# Designing a minibinder against the ribonuclease P protein component from Butyrivibrio

Target sequence: MKSLRKSHEFKNVYNNGRSIADRYLVLYVWENKTQDSYLGISCSKKIGNSVVRHHFARLIREIVRLHEQMFNSGLNIVVVARSASKDADYHTLEDSFLKLMARAHLMQNSEQV

Starting binder: SNEEAKKLFKAVHEASLDMLDKGEKEMPGFDAQAFLEVMRKIKVKIMSLIPEDDEEFGEFLNQ

Here is the predicted structure of the unmutated complex.
């Protein structure tokens, strides 16, 4: 997935999208009507220091990289860490993210196209 | 200013996460989803004050 960078890209997700959350994450998701999907990651200084925040971002990018073939096409996703994420491992965050995506009906119905 | 609007967005964003955690832990019947929807709309209003072509906004959120 490509990265969200510009303020209008984040604004579009917040303005046009919807939110869903569990204990670990808040997701803001917008279905952008294109073939391309985009990822933004938000991790507050309250979660931890720079090392903790970069580690979180790396885990989220890896989860997305390994599973993005299972997602619907054309998604703009902003992933927000909640405080419980600071001590969460890869498998905990993976389970959280995938369950949120499924609850939001953003996973493909079949293993193909 | 642009910097003041971005600082405001970040402050509201961080406060909303604290309130979400606190509400879920301390308030019986707290509706986390409804709270998040209100805060999303507030964030959109704050973002109207930020230049649309600011290419550093994503990095700013993680600083």
């Amino acid at each position: 997935m490509k990265s969200l960078r510009k303020s209008h890209e984040f604004k579009n997700v917040y303005n046009n999208g919807r939110s869903i959350a569990d204990r670990y994450l808040v997701l803001y998701v917008w279905e952008n009507k294109t073939q391309d999907s985009y990822l933004g990651i938000s991790c507050s200084k309250k979660i931890g220091n720079s090392v903790v925040r970069h580690h979180f971002a790396r885990l989220i990018r890896e989860i997305v990289r390994l599973h993005e073939q299972m997602f619907n096409s054309g998604l703009n996703i902003v992933v927000v860490a909640r405080s419980a994420s600071k001590d969460a491992d890869y498998h905990t965050l993976e389970d959280s993210f995938l369950k949120l995506m499924a609850r939001a009906h953003l996973m493909q119905n079949s293993e193909q196209v | 200013s642009n910097e003041e609007a971005k600082k405001l967005f970040k402050a509201v964003h961080e406060a909303s996460l604290d309130m979400l955690d606190k509400g879920e832990k301390e308030m019986p019947g707290f509706d986390a989803q409804a709270f998040l929807e209100v805060m999303r709309k507030i964030k959109v209003k704050i973002m109207s004050l930020i230049p649309e072509d600011d290419e550093e906004f994503g990095e700013f959120l993680n600083q």

All structures and binding effects here are computed rather than measured, and they could be mistaken.

## The binder's loop and the flanking helices

The predicted verdict on L36V+E52D+D53P is essentially unchanged binding. Binder Val36 rests on target Val26, as the leucine did. In the loop after the binder's second helix, Glu52 forms a salt bridge with target Lys11 and backbone hydrogen bonds with target Ser7 and His8. Asp52 gives these up, but Pro53 takes over the backbone bonding, which may explain the even result. The starting binder remains the running best.

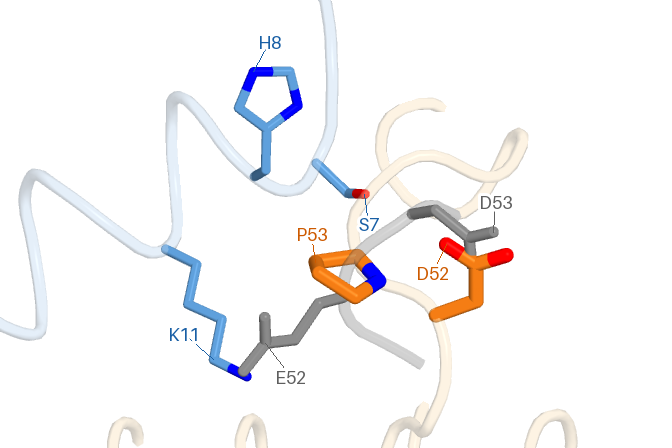
E52D and D53P near target Ser7, His8 and Lys11, with the old binder laid onto the new pose, old side chains gray, new ones orange and target residues blue. In every panel, a dashed line is a polar contact in that particular model; the discussion ignores those that don't recur across predictions.

E14D may leave the binder about as potent at binding the target as the running best. The shorter acid, in the binder's first helix, keeps its hydrogen bond to target Ser44 and shifts its packing from that serine to target Lys46. Either length seems to suit this polar, basic site. The edit is not kept.

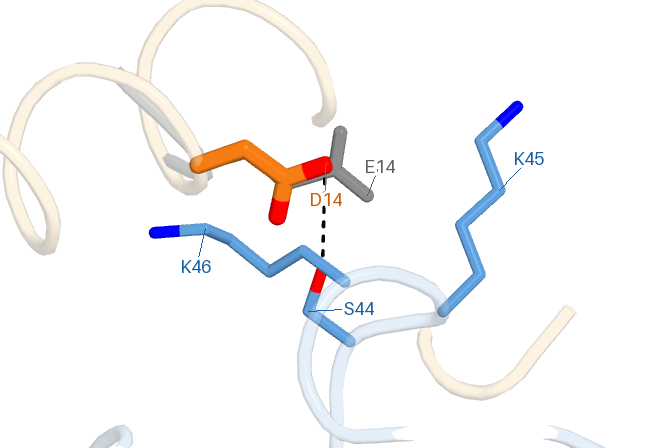
E14D beside target Ser44, Lys45 and Lys46.

For F9V+E56R+F57L, the binding outlook is likely negative. Binder Phe9 lies against target Tyr14, where valine makes no lasting contact. In the third helix, binder Phe57 covers target Ser7 and Phe10, while leucine reaches only the serine. Binder position 56 just grazes target Arg5 with either charge. Lost aromatic packing is a plausible cause, though the edits cannot be separated, and none is kept.

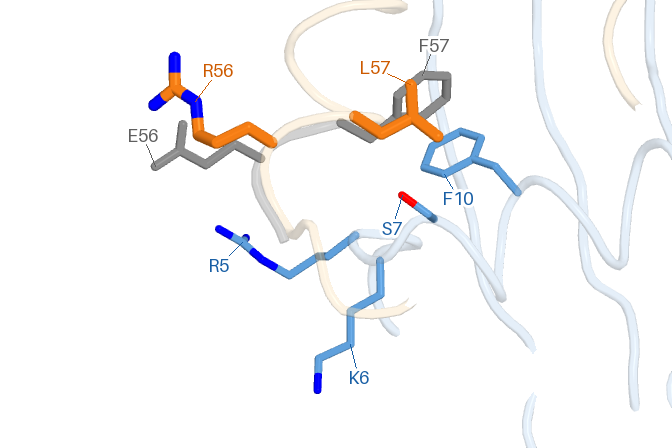
F57L and E56R with target Arg5, Lys6, Ser7 and Phe10.

What E52P produces in the model is practically unaltered binding. Proline cannot form the salt bridge to target Lys11, but the binder's backbone still bonds to target Ser7 and His8, and binder Ser48 picks up a hydrogen bond to the lysine. The glutamate side chain therefore looks dispensable. The running best stands.

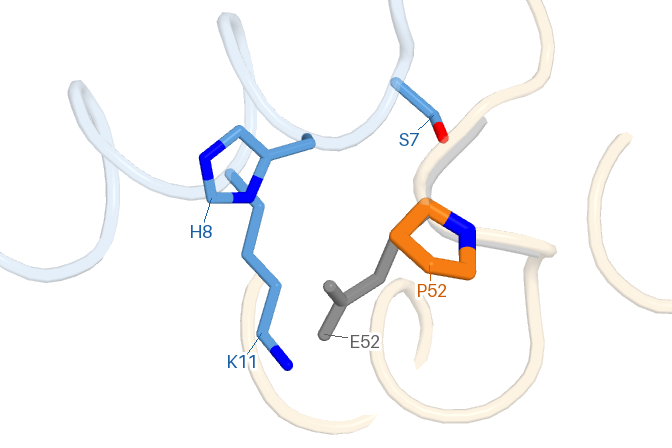
E52P next to target Ser7, His8 and Lys11.

## The second helix and its neighbors

The predicted status of L36Y+R40N+E52D is affinity greatly diminished versus the running best. The edits replace binder Leu36 on target Val26, binder Arg40 on target Tyr14 and Tyr28, and the loop glutamate that pairs with target Lys11. The model cannot place this binder reliably, so no new contacts explain the drop. The design is discarded.

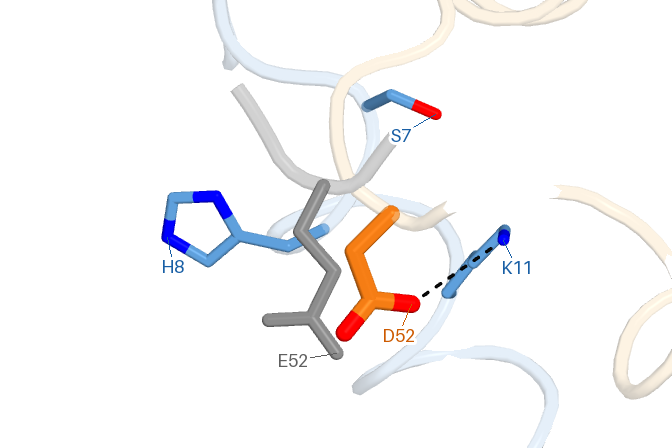
E52D with target Ser7, His8 and Lys11.

The computed verdict on D18H+R40I+F57K is sharply reduced binding. Binder His18 loses the aspartate's salt bridge to target Lys46, and binder Lys57 loses the phenylalanine's packing on target Ser7 and Phe10. Binder Ile40 still lies on target Tyr14 and Tyr28, but cannot donate arginine's hydrogen bond to the Tyr14 backbone. Removing an acid and adding a lysine may both suit this basic target poorly. Nothing carries forward.

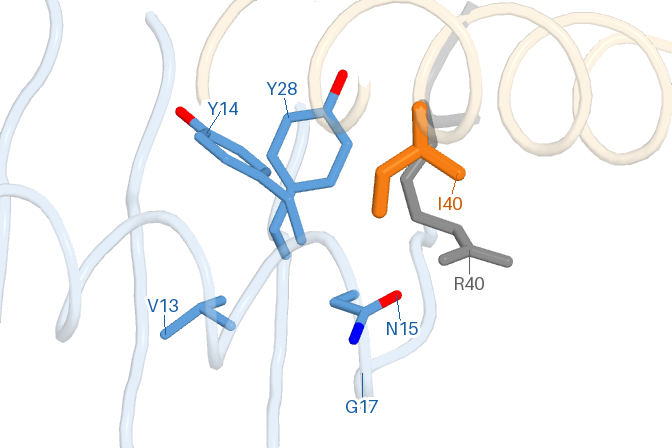
R40I among target Val13, Tyr14, Asn15, Gly17 and Tyr28.

S48D may make the binder neither more nor less potent at binding the target. Binder Ser48 hardly meets target Lys11, whereas aspartate forms a salt bridge with it. Binder Glu52 loses its own bridge to that lysine, so the exchange seems to bring no net gain. The edit is set aside.

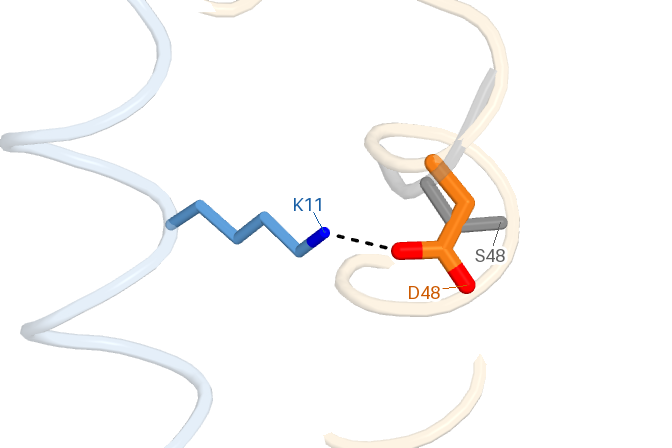
S48D and target Lys11.

The binding outlook for R40S is likely neutral. Serine gives up the hydrogen bond to the target Tyr14 backbone and most of the packing on target Tyr14 and Tyr28, and binder Glu37 lets go of target Ser19. New packing by binder Leu36 on target Ser19 and binder Val44 on target Lys11 may compensate. Arg40 stays, but despite its extensive contacts it appears replaceable, so its loss alone probably does not explain the earlier drops.

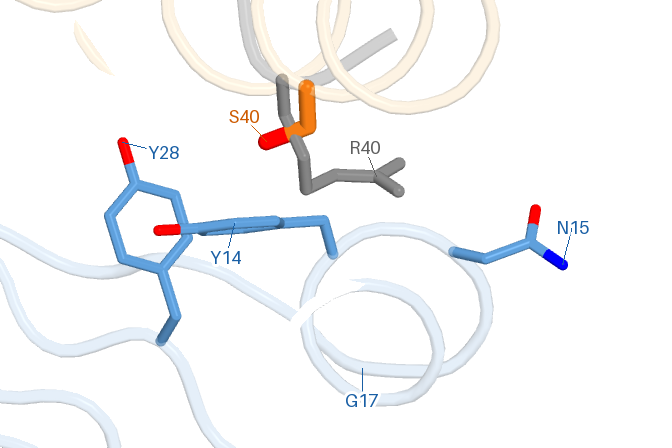
R40S with target Tyr14, Asn15, Gly17 and Tyr28.

## Around target Arg82

What D21G+E24I+F57Y is expected to produce is far weaker binding. In the running best, binder Asp21 and Glu24 both form salt bridges with target Arg82, and Asp21 also hydrogen-bonds to target Ser83. Glycine and isoleucine cannot supply that charge, and glycine tends to loosen a helix. Tyrosine adds a hydroxyl to the binder ring that sits on target Phe10. With no dependable pose, the cause remains uncertain, and the design is dropped.

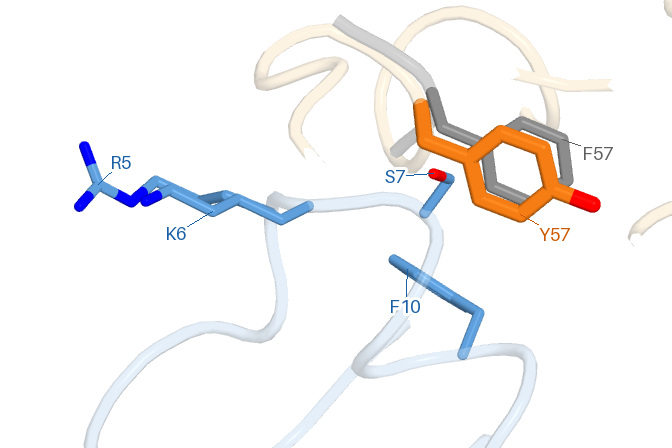
F57Y near target Arg5, Lys6, Ser7 and Phe10.

L20V leaves predicted affinity diminished versus the running best. Valine still packs on target Arg82, but other contacts along the first helix disappear: binder Phe9 with target Tyr14, binder His13 with target Ser42, and the packing of binder Asp18 on target Lys46. The shorter, branched side chain may seat this helix less well, despite some new contacts elsewhere. Leu20 stays.

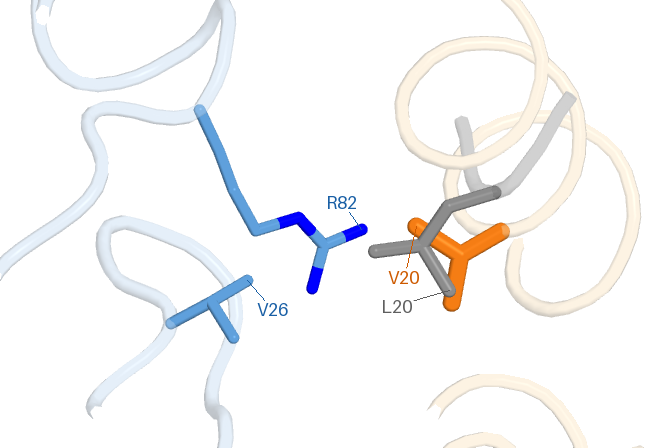
L20V with target Val26 and Arg82.

## Around target Lys11 and Lys46

The modelled verdict on E14D+S48D+E52P is improved binding. Binder Asp14 hydrogen-bonds to target Ser44 and packs on target Lys46, binder Asp48 forms a salt bridge with target Lys11, and binder Pro52 holds target His8 through its backbone. Each edit is about neutral alone, so the gain belongs to the combination. Possibly Asp48 takes care of the lysine while proline stiffens the loop, or small benefits simply add up. This design becomes the running best.

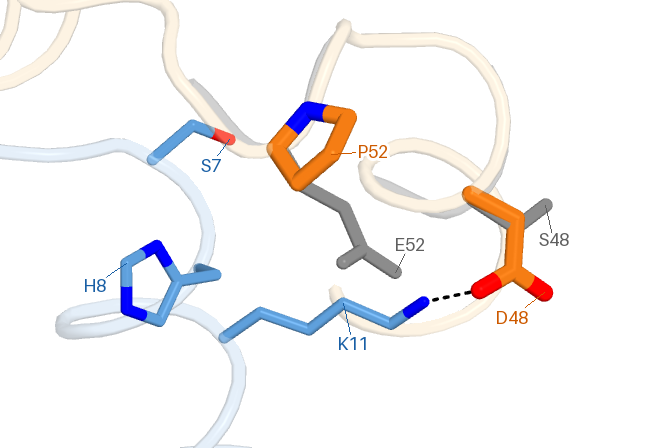
E52P and S48D facing target Ser7, His8 and Lys11.

D18N+L36F+V44A may render the binder much less potent at binding the target than the running best. Binder Asn18 keeps aspartate's shape without its charge, and the salt bridge to target Lys46 disappears. Binder Ala44 still meets target Tyr14 and Asn15 but loses valine's contact with target Lys11. Binder Phe36 spreads from target Val26 onto Ala21, yet that wider contact does not rescue the design. All three edits are left behind.

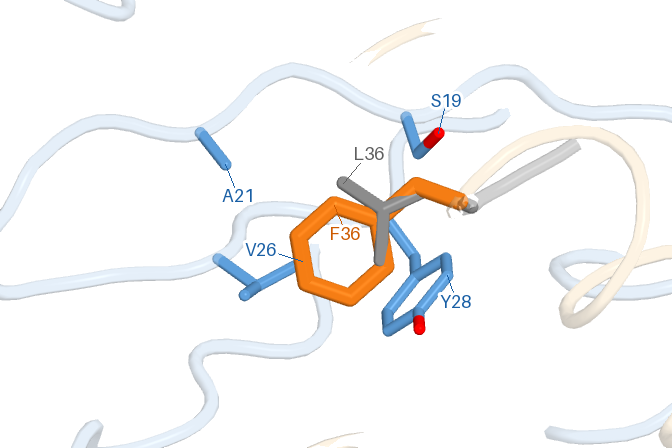
L36F beside target Ser19, Ala21, Val26 and Tyr28.

## The third helix and the first

For D14E+P52E+G58E, the binding outlook is likely negative. Binder Glu14 returns to packing on target Ser44 instead of Lys46, and binder Glu52 bonds through its backbone to target Ser7 and His8. Where binder Gly58 only brushes target Arg5 and Phe10, glutamate packs on Phe10 and hydrogen-bonds to the backbones of target Arg5 and Ile41. These added contacts do not explain a decline. It could reflect either the undoing of the earlier combination or a charge placed against an aromatic ring. The running best holds.

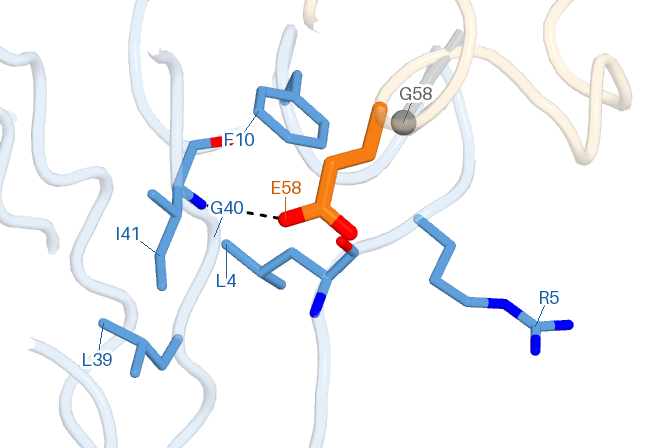
G58E among target Leu4, Arg5, Phe10, Leu39, Gly40 and Ile41.

What F9L+D18Q+L20W produces, by prediction, is much weaker binding. Binder Leu9 loses the phenylalanine's contact with target Tyr14, and binder Gln18 forfeits the salt bridge to target Lys46. Binder Trp20 extends beyond target Arg82 to Ala21 and Val26, while binder His13 loses its bond to target Ser42. The bulky ring may shift the first helix, but the missing charge is also a suspect. The design is not kept.

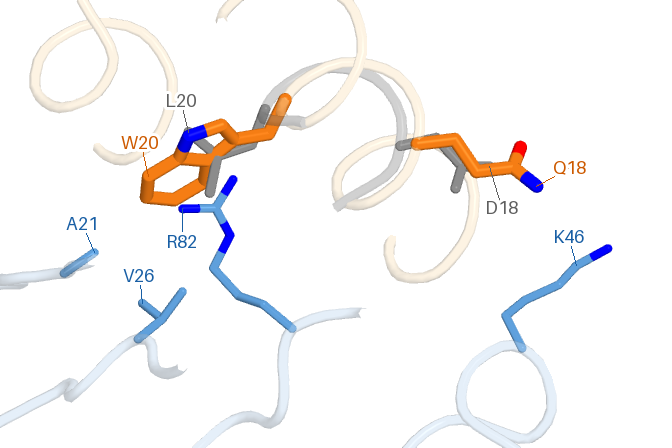
L20W and D18Q with target Ala21, Val26, Lys46 and Arg82.

The computed status of G58F is affinity greatly improved over the running best. Glycine leaves this site nearly empty, while phenylalanine packs against target Leu4, Arg5, Lys6, Ser7 and Phe10. Binder Pro52, Leu61 and Asn62 also gain packing nearby. The ring probably buries the nonpolar surface around target Leu4 and Phe10 better than glycine or glutamate can, and replacing glycine may steady the helix. The gain comes even though binder Phe9, His13 and Lys43 lose contacts with target Tyr14, Ser42 and Tyr28, respectively. This design becomes the running best.

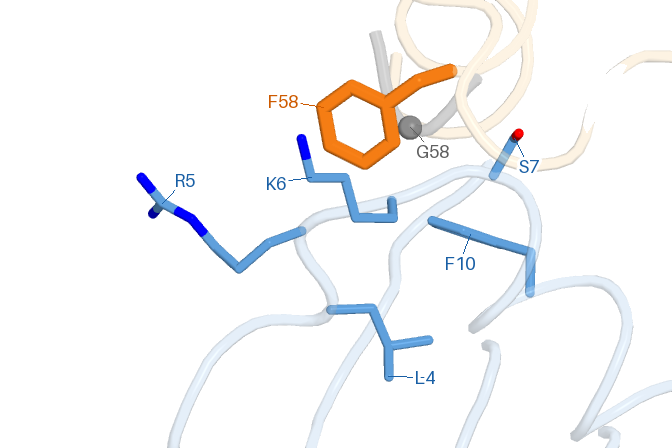
G58F with target Leu4, Arg5, Lys6, Ser7 and Phe10.

The predicted verdict on L17K+L36M+E37H is severely reduced binding. The edits replace binder Leu17 on target Val80, binder Leu36 on target Val26, and binder Glu37, which hydrogen-bonds to target Ser19. A lysine against nonpolar Val80 could be costly, but the model finds no trustworthy arrangement to support that reading. The edits are discarded.

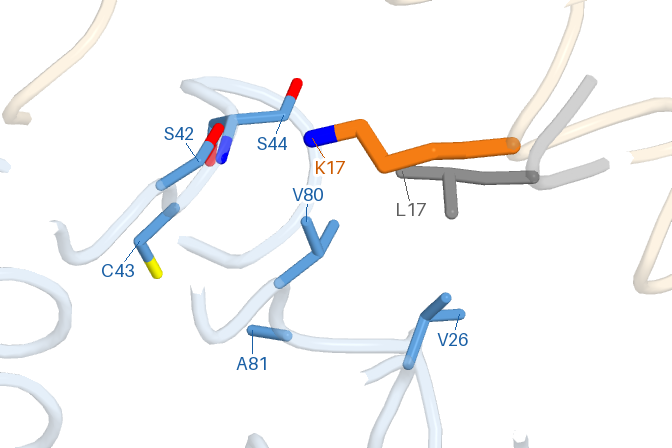
L17K near target Val26, Ser42, Cys43, Ser44, Val80 and Ala81.

## The resulting interface

The best design overall carries E14D+S48D+E52P+G58F. It is predicted to bind far better than the starting binder, and its interface is modelled with confidence.

Final binder: SNEEAKKLFKAVHDASLDMLDKGEKEMPGFDAQAFLEVMRKIKVKIMDLIPPDDEEFFEFLNQ

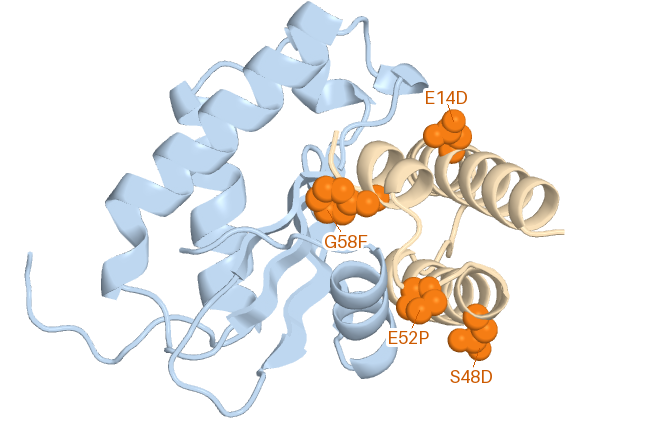
The whole final complex, with the target pale blue, the binder pale orange and side chains that differ from the start as orange spheres.

The predictions most clearly favor a large aromatic side chain at binder position 58, filling the space by target Leu4 and Phe10. They also favor leucine over valine at binder position 20, against target Arg82. Binder Phe57 is worth keeping, although its replacements are only seen alongside other edits. The same caution applies to the nonpolar contacts of binder Leu17 on target Val80 and binder Val44 on target Tyr14 and Asn15. Binder Leu36 on target Val26 and Met47 on target Lys11 and Tyr14 add further packing.

Around these contacts, the predictions favor acids facing the target's basic residues: binder Asp18 at target Lys46, Asp21 and Glu24 at target Arg82, and Asp48 at target Lys11. Binder Asp48 shows a benefit in company with Asp14 and Pro52, and the loop appears to hold target Ser7 and His8 mainly through its backbone. Binder position 40 tolerates even serine.

The changes to avoid are removing the acids at binder positions 18, 21 and 24, putting lysine on nonpolar patches, and adding bulky rings at binder positions 20 or 36. Each appears only in designs with several edits, so none is isolated as the cause, but all those designs are predicted to bind far more weakly.